Client: What is the target, and where does the binder sit?

Consultant: It is an archaeal transcriptional regulator of the ArsR family, possibly just one domain of it. The site spans a helix, nearby loops and strands. All the structures and binding outcomes here come from computation, not measurement.

Client: Here is the target sequence: MLYISEMDNRIHMPSNEEGRLIEACRCLDLGLPKKEEWLELDDERCSSISADFKALSDPIRIRIIDMLDHGPLYVCLIQHLLDDISNSKLSYHLDILKKADLVEGKREGHFILYSLSKKGKVLFNELRSIHDRE

And here is the starting design, a 67-residue minibinder: MPEDPRLFLSQMTIWVAAIGAKGQAREEIRELLRYLEDYLREEGAEAEPEVVAETRRLVALIRRILA

Here is the predicted structure of the unmutated complex.
Amino acid sequence: MLYISEMDNRIHMPSNEEGRLIEACRCLDLGLPKKEEWLELDDERCSSISADFKALSDPIRIRIIDMLDHGPLYVCLIQHLLDDISNSKLSYHLDILKKADLVEGKREGHFILYSLSKKGKVLFNELRSIHDRE
Amino acid sequence: MPEDPRLFLSQMTIWVAAIGAKGQAREEIRELLRYLEDYLREEGAEAEPEVVAETRRLVALIRRILA
Repeated sequence: MLYISEMDNRIHMPSNEEGRLIEACRCLDLGLPKKEEWLELDDERCSSISADFKALSDPIRIRIIDMLDHGPLYVCLIQHLLDDISNSKLSYHLDILKKADLVEGKREGHFILYSLSKKGKVLFNELRSIHDRE
Repeated sequence: MPEDPRLFLSQMTIWVAAIGAKGQAREEIRELLRYLEDYLREEGAEAEPEVVAETRRLVALIRRILA
């Protein structure tokens, strides 16, 4: 089911087959759809959204976000709650979440307090509502 | 002392009790003990009495675990 706009798209360099279709639609007085009518997100937005889901694509990181949804936690307590996960493994996961702006770390001397960012809270609540139907 | 000392002290108490019962992380617990003792010595006279009291309770707990 093809929709064709009558707008001039000469700046678009179609293939030979696509060019024949466009000409046929003009001859039949059919509109050609603009690409923009079907695409709301630009490439940068798509990449940003994709990166957010990649940051969440690990059960340990989902668990960290779930814990932080209950309030800020010091790193040592996060580590304990993850069955004494190694320092290097926890740092790896927290860094991924921080780079995606899903969590925020605040250094207080030798201690680091983590909290869920506003973005992280919104995103997790939406995902949780999908999975926690009822 | 952190910005929210009650949050810090309550979470350190939970952590120390949990890890101390397992006999784990003794060096980290000693580092916490030194930090708390330094706080009491350097700032205890000017700190909120309830924070000082809670800090002293955590120090006592740590000392029992490390004994």

Which parts meet?

Consultant: The target presents C76, L77 and H80 in a helix, K106, E108, F111 and L113 in strands, and P72, L73, Y74 and D84 in loops. The binder's first helix makes most of the contacts, helped by its second helix and N-terminal loop. Every mutation is in the binder and is compared with the template, meaning the best design so far.

Client: F8, in the first helix, rests against the target's Y74 and F111. How would F8L change the interaction?

Consultant: It is predicted to weaken it. Leucine still reaches both rings, but probably fits against them less fully than a broad, flat phenylalanine does.

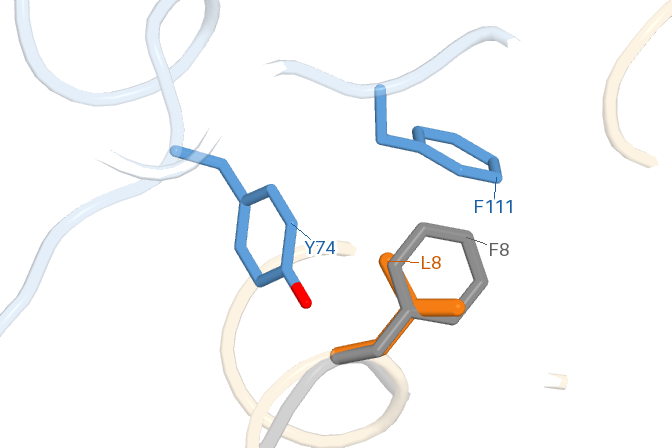
F8L beside the target's Y74 and F111, with the old side chain gray, the new one orange and target residues blue. Only one of the repeated predictions is pictured each time, with dashes for its possible hydrogen bonds; a bond that most other predictions lack is treated as absent in the text.

Client: Q11, on the same helix, hydrogen-bonds to the target's backbone at P72 and Y74 and lies against L73, Y74 and L77. Does Q11S help or hurt?

Consultant: It hurts, in the prediction. Serine keeps only a contact with Y74, and the binder's K22 also loses its salt bridge to the target's D84. Serine is polar, but seems too short to reach the backbone groups that glutamine uses.

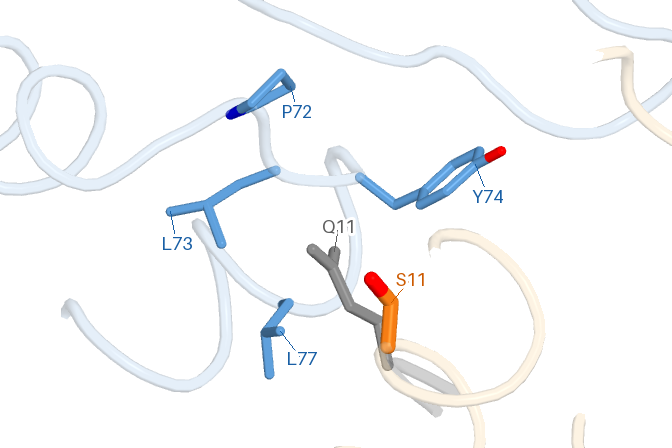
Q11S with the target's P72, L73, Y74 and L77.

Client: P2, in the N-terminal loop, touches the target's E108. Does the P2H variant bind more tightly than the template?

Consultant: No, less tightly, as modelled. Histidine still touches E108, so the contacts don't explain the loss. Proline's rigidity may help hold the loop in place.

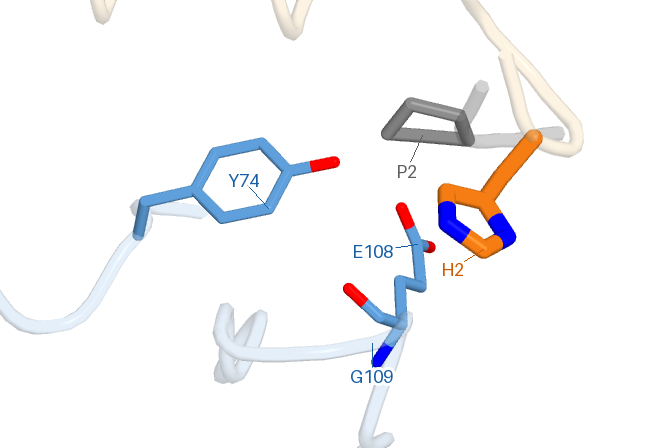
P2H with the target's Y74, E108 and G109.

Client: R41, in the second helix, has no consistent contact with the target. What would R41E do to the interaction?

Consultant: It likely wouldn't change the predicted binding. Glutamate makes no lasting contact either, so the reversed charge is presumably too far away to matter. The template keeps R41.

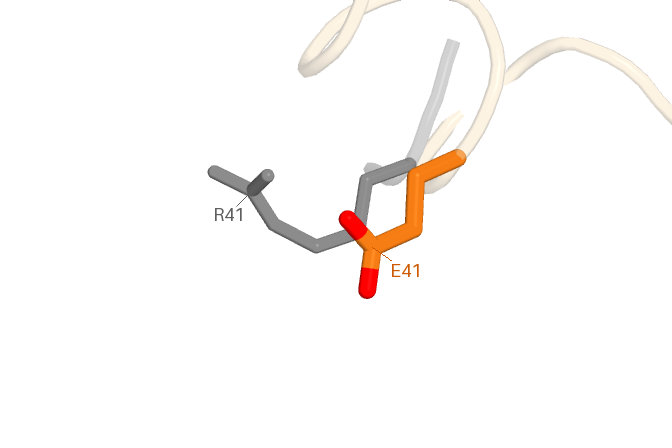
R41E, with no target residue near enough to draw.

Client: Q11 has those backbone hydrogen bonds to the target's P72 and Y74. Does Q11M help or hurt?

Consultant: It is predicted to hurt badly, and the binder can no longer be placed on the target with confidence. Methionine is about as long as glutamine but lacks its amide, which suggests that reach without hydrogen bonding is not enough.

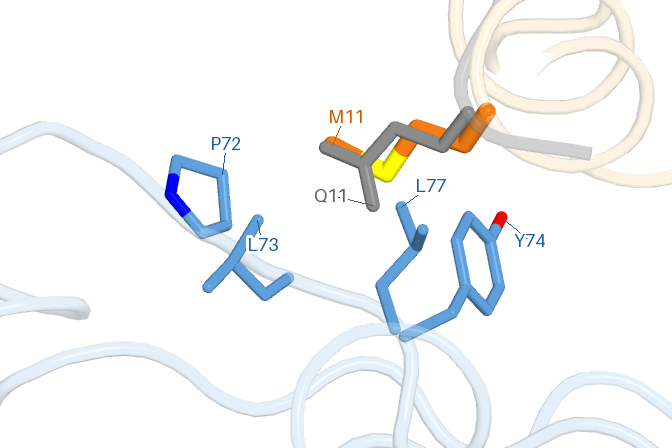
Q11M with the target's P72, L73, Y74 and L77.

Client: I19, further along the first helix, leans on the target's H80. Does I19M bind more tightly than the template?

Consultant: Yes, more tightly, by prediction. Methionine keeps the H80 contact, and the binder's K22 gains a hydrogen bond to that histidine. A flexible, unbranched side chain may settle around the ring more easily and leave K22 better placed. I19M joins the template.

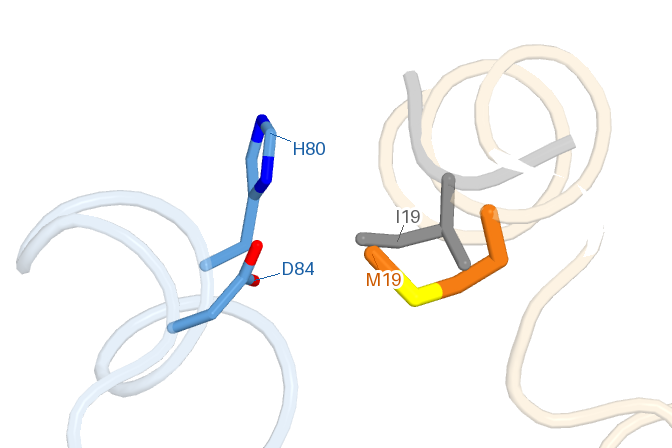
I19M with the target's H80 and D84.

Client: I29, in the second helix, makes no stable contact with the target. How would I29M affect the interaction?

Consultant: Little change is expected. Methionine doesn't engage the target either, and this position seems to accept one hydrophobic residue for another. I29 stays.

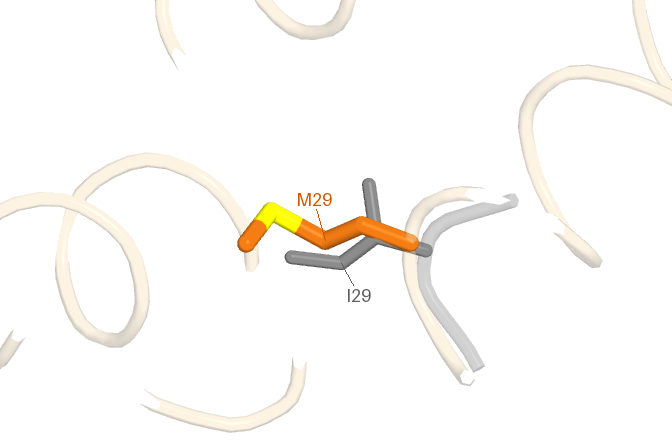
I29M, with no target residue close enough to show.

Client: K22, late in the first helix, now has a hydrogen bond to the target's H80 and a salt bridge with D84. Does K22L help or hurt?

Consultant: It hurts the computed binding. Leucine only grazes those two residues and can form neither bond. A purely hydrophobic side chain is probably a poor neighbor for this polar patch.

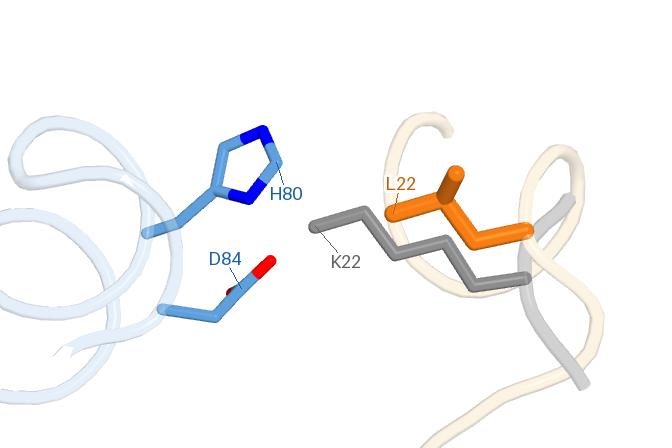
K22L with the target's H80 and D84.

Client: L32, in the second helix, sits against the target's F111. Is L32Q a tighter binder than the template?

Consultant: No, it is predicted to bind far less tightly. Glutamine still touches F111, so the likely trouble is the nature of the contact. A polar amide gives up favorable interactions with water when pressed against a hydrophobic ring, and it might also disturb packing between the binder's helices.

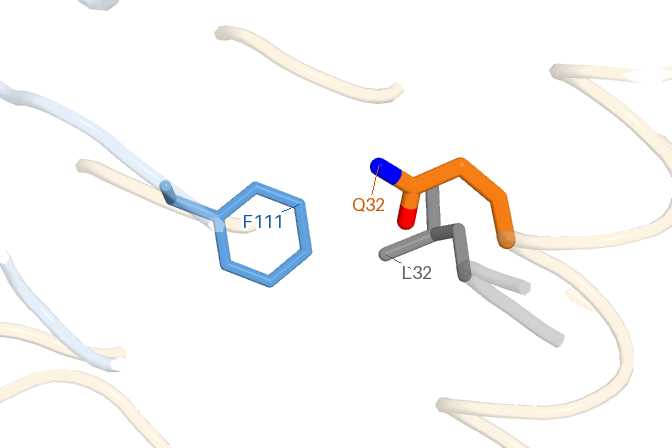
L32Q with the target's F111.

Client: Q11 fits among the target's L73, Y74 and L77 while bonding to the backbone. How would Q11W change the interaction?

Consultant: It is expected to weaken it greatly, with no reliable bound arrangement emerging. Tryptophan is probably too bulky and cannot copy the amide's paired donor and acceptor. Together with serine and methionine, it suggests that this spot needs both glutamine's shape and its hydrogen bonding.

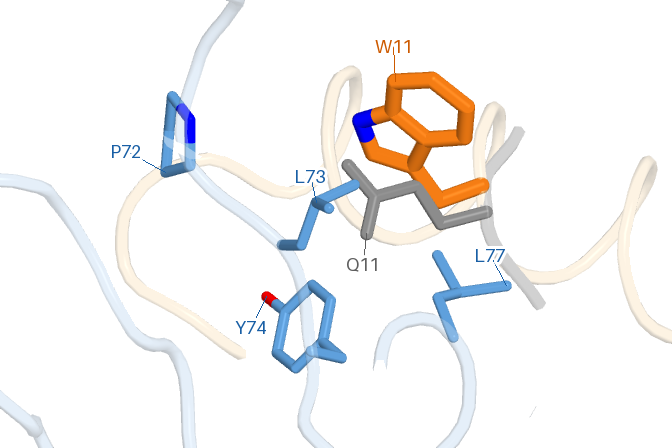
Q11W with the target's P72, L73, Y74 and L77.

Client: F8 meets the rings of the target's Y74 and F111. Does F8P help or hurt?

Consultant: It hurts severely in the prediction, which leaves the binder's placement uncertain. Proline removes the aromatic ring and has no backbone NH, so it may also distort the helix that carries most of the interface.

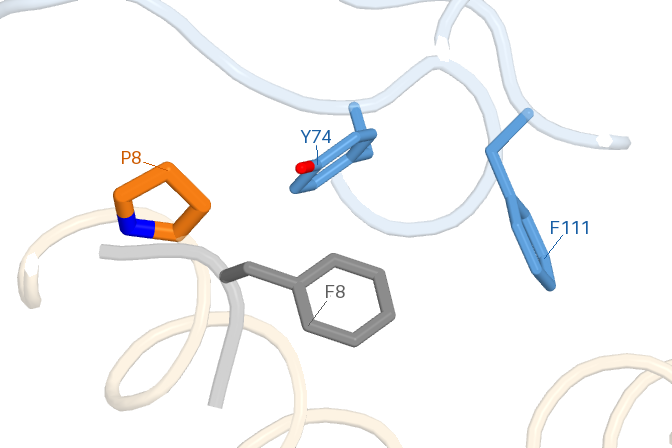
F8P with the target's Y74 and F111.

Client: K22 bonds to the target's H80 and D84. Does K22Q bind more tightly than the template?

Consultant: No, about as tightly, as modelled. Glutamine makes only glancing contact with both, just as leucine does, so lost bonds alone cannot explain leucine's result. Staying polar may matter more here than keeping the salt bridge. The template retains K22.

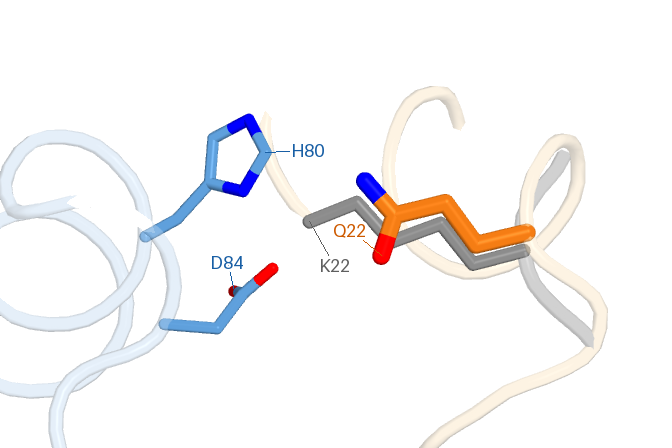
K22Q with the target's H80 and D84.

Client: What would F8Y do to the interaction, given F8's contacts with the target's Y74 and F111?

Consultant: It is predicted to weaken it sharply. Tyrosine touches both rings, but the binder's Y35 loses contact with F111, and the binder's E3 ends up near the target's E108, bringing two negative charges together. The added hydroxyl may not fit, forcing the surrounding residues to shift.

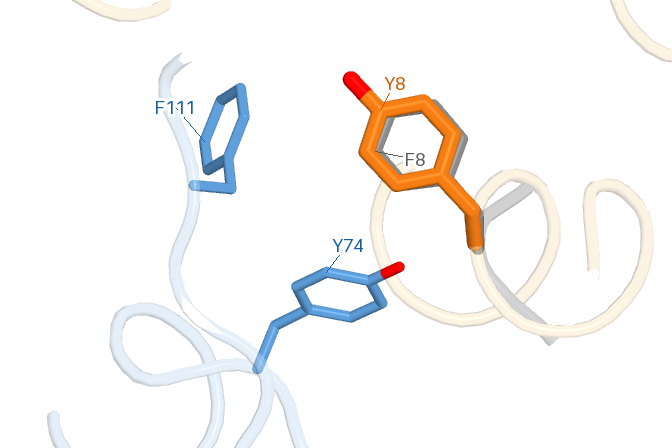
F8Y with the target's Y74 and F111.

Client: Q24, in the loop between the first two helices, just brushes the target's D84. Does Q24K help or hurt?

Consultant: It helps, according to the prediction. Lysine forms a salt bridge with D84, alongside the one from the binder's K22. Its length and positive charge probably turn a marginal contact into a useful one. Q24K joins I19M in the template.

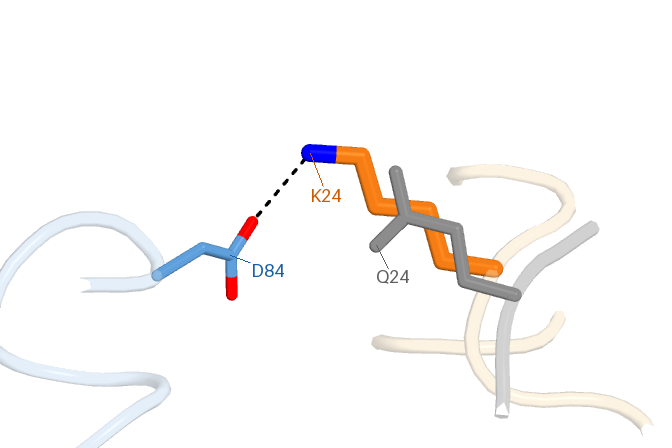
Q24K with the target's D84.

Client: F8 is in contact with the target's Y74 and F111. Does the F8K variant bind more tightly than the template?

Consultant: No, it is expected to bind much less tightly, and no dependable complex is predicted. Lysine puts a charge where a nonpolar ring was. All the replacements here point to a snug hydrophobic site that suits phenylalanine's size and shape.

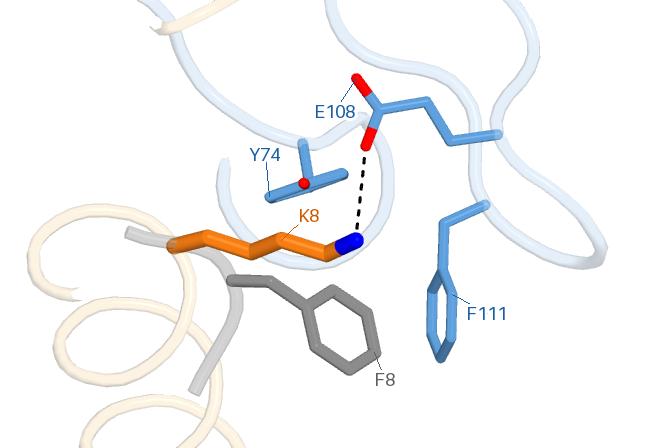
F8K with the target's Y74, E108 and F111.

Client: T13 is on the first helix but has no persistent target contact. How would T13S change the interaction?

Consultant: The computed binding is essentially unchanged. Serine also stays clear of the target, so the missing methyl group apparently matters little. T13 stays.

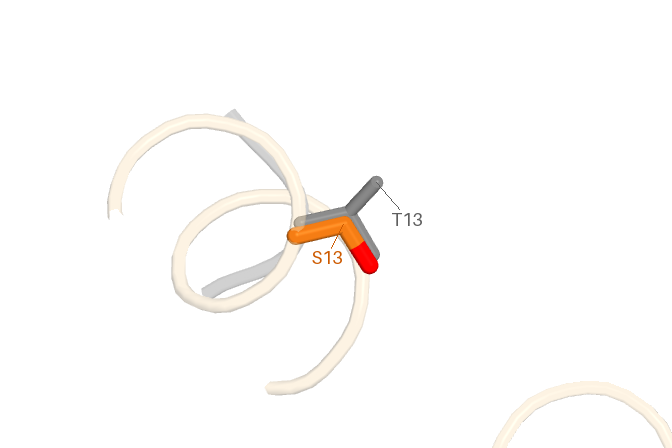
T13S, with no target residue within drawing range.

Client: Which design is best overall?

Consultant: The one carrying I19M and Q24K. It is predicted to bind better than the starting design, with a confidently modelled interface. Its sequence is: MPEDPRLFLSQMTIWVAAMGAKGKAREEIRELLRYLEDYLREEGAEAEPEVVAETRRLVALIRRILA

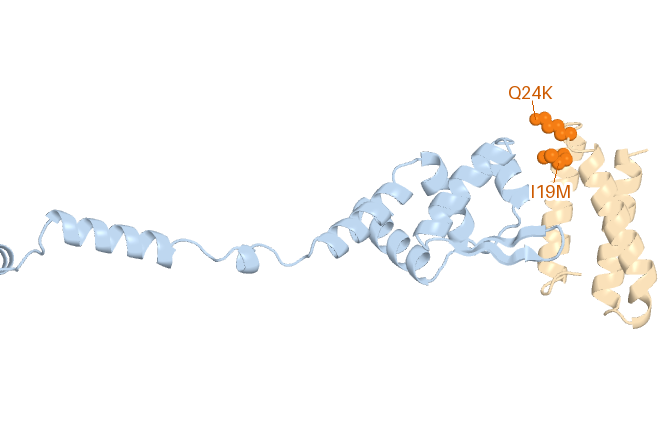
The whole final complex, with the target pale blue, the binder pale orange and the side chains that differ from the start as orange spheres.

Client: So what does this target want from a binder?

Consultant: The predictions favor phenylalanine at binder position 8 against the target's Y74 and F111, glutamine at 11 bonding to the backbone of P72 and Y74, and hydrophobic leucine at 32 against F111. Near the target's H80 and D84, they favor methionine at 19, a polar residue such as lysine or glutamine at 22, and lysine at 24. Proline is preferred to histidine at 2. The binder's E3, L7, M12, W15, A18 and Y35 also touch the target, but their preferences are untested.

The predictions argue against shrinking position 8 or giving it a hydroxyl, a charge or a proline. They also disfavor a shorter, bulkier or nonpolar residue at 11, a polar one at 32 and a hydrophobic one at 22. Positions 13, 29 and 41 lie off the interface and tolerate the mutations tried, with no predicted gain.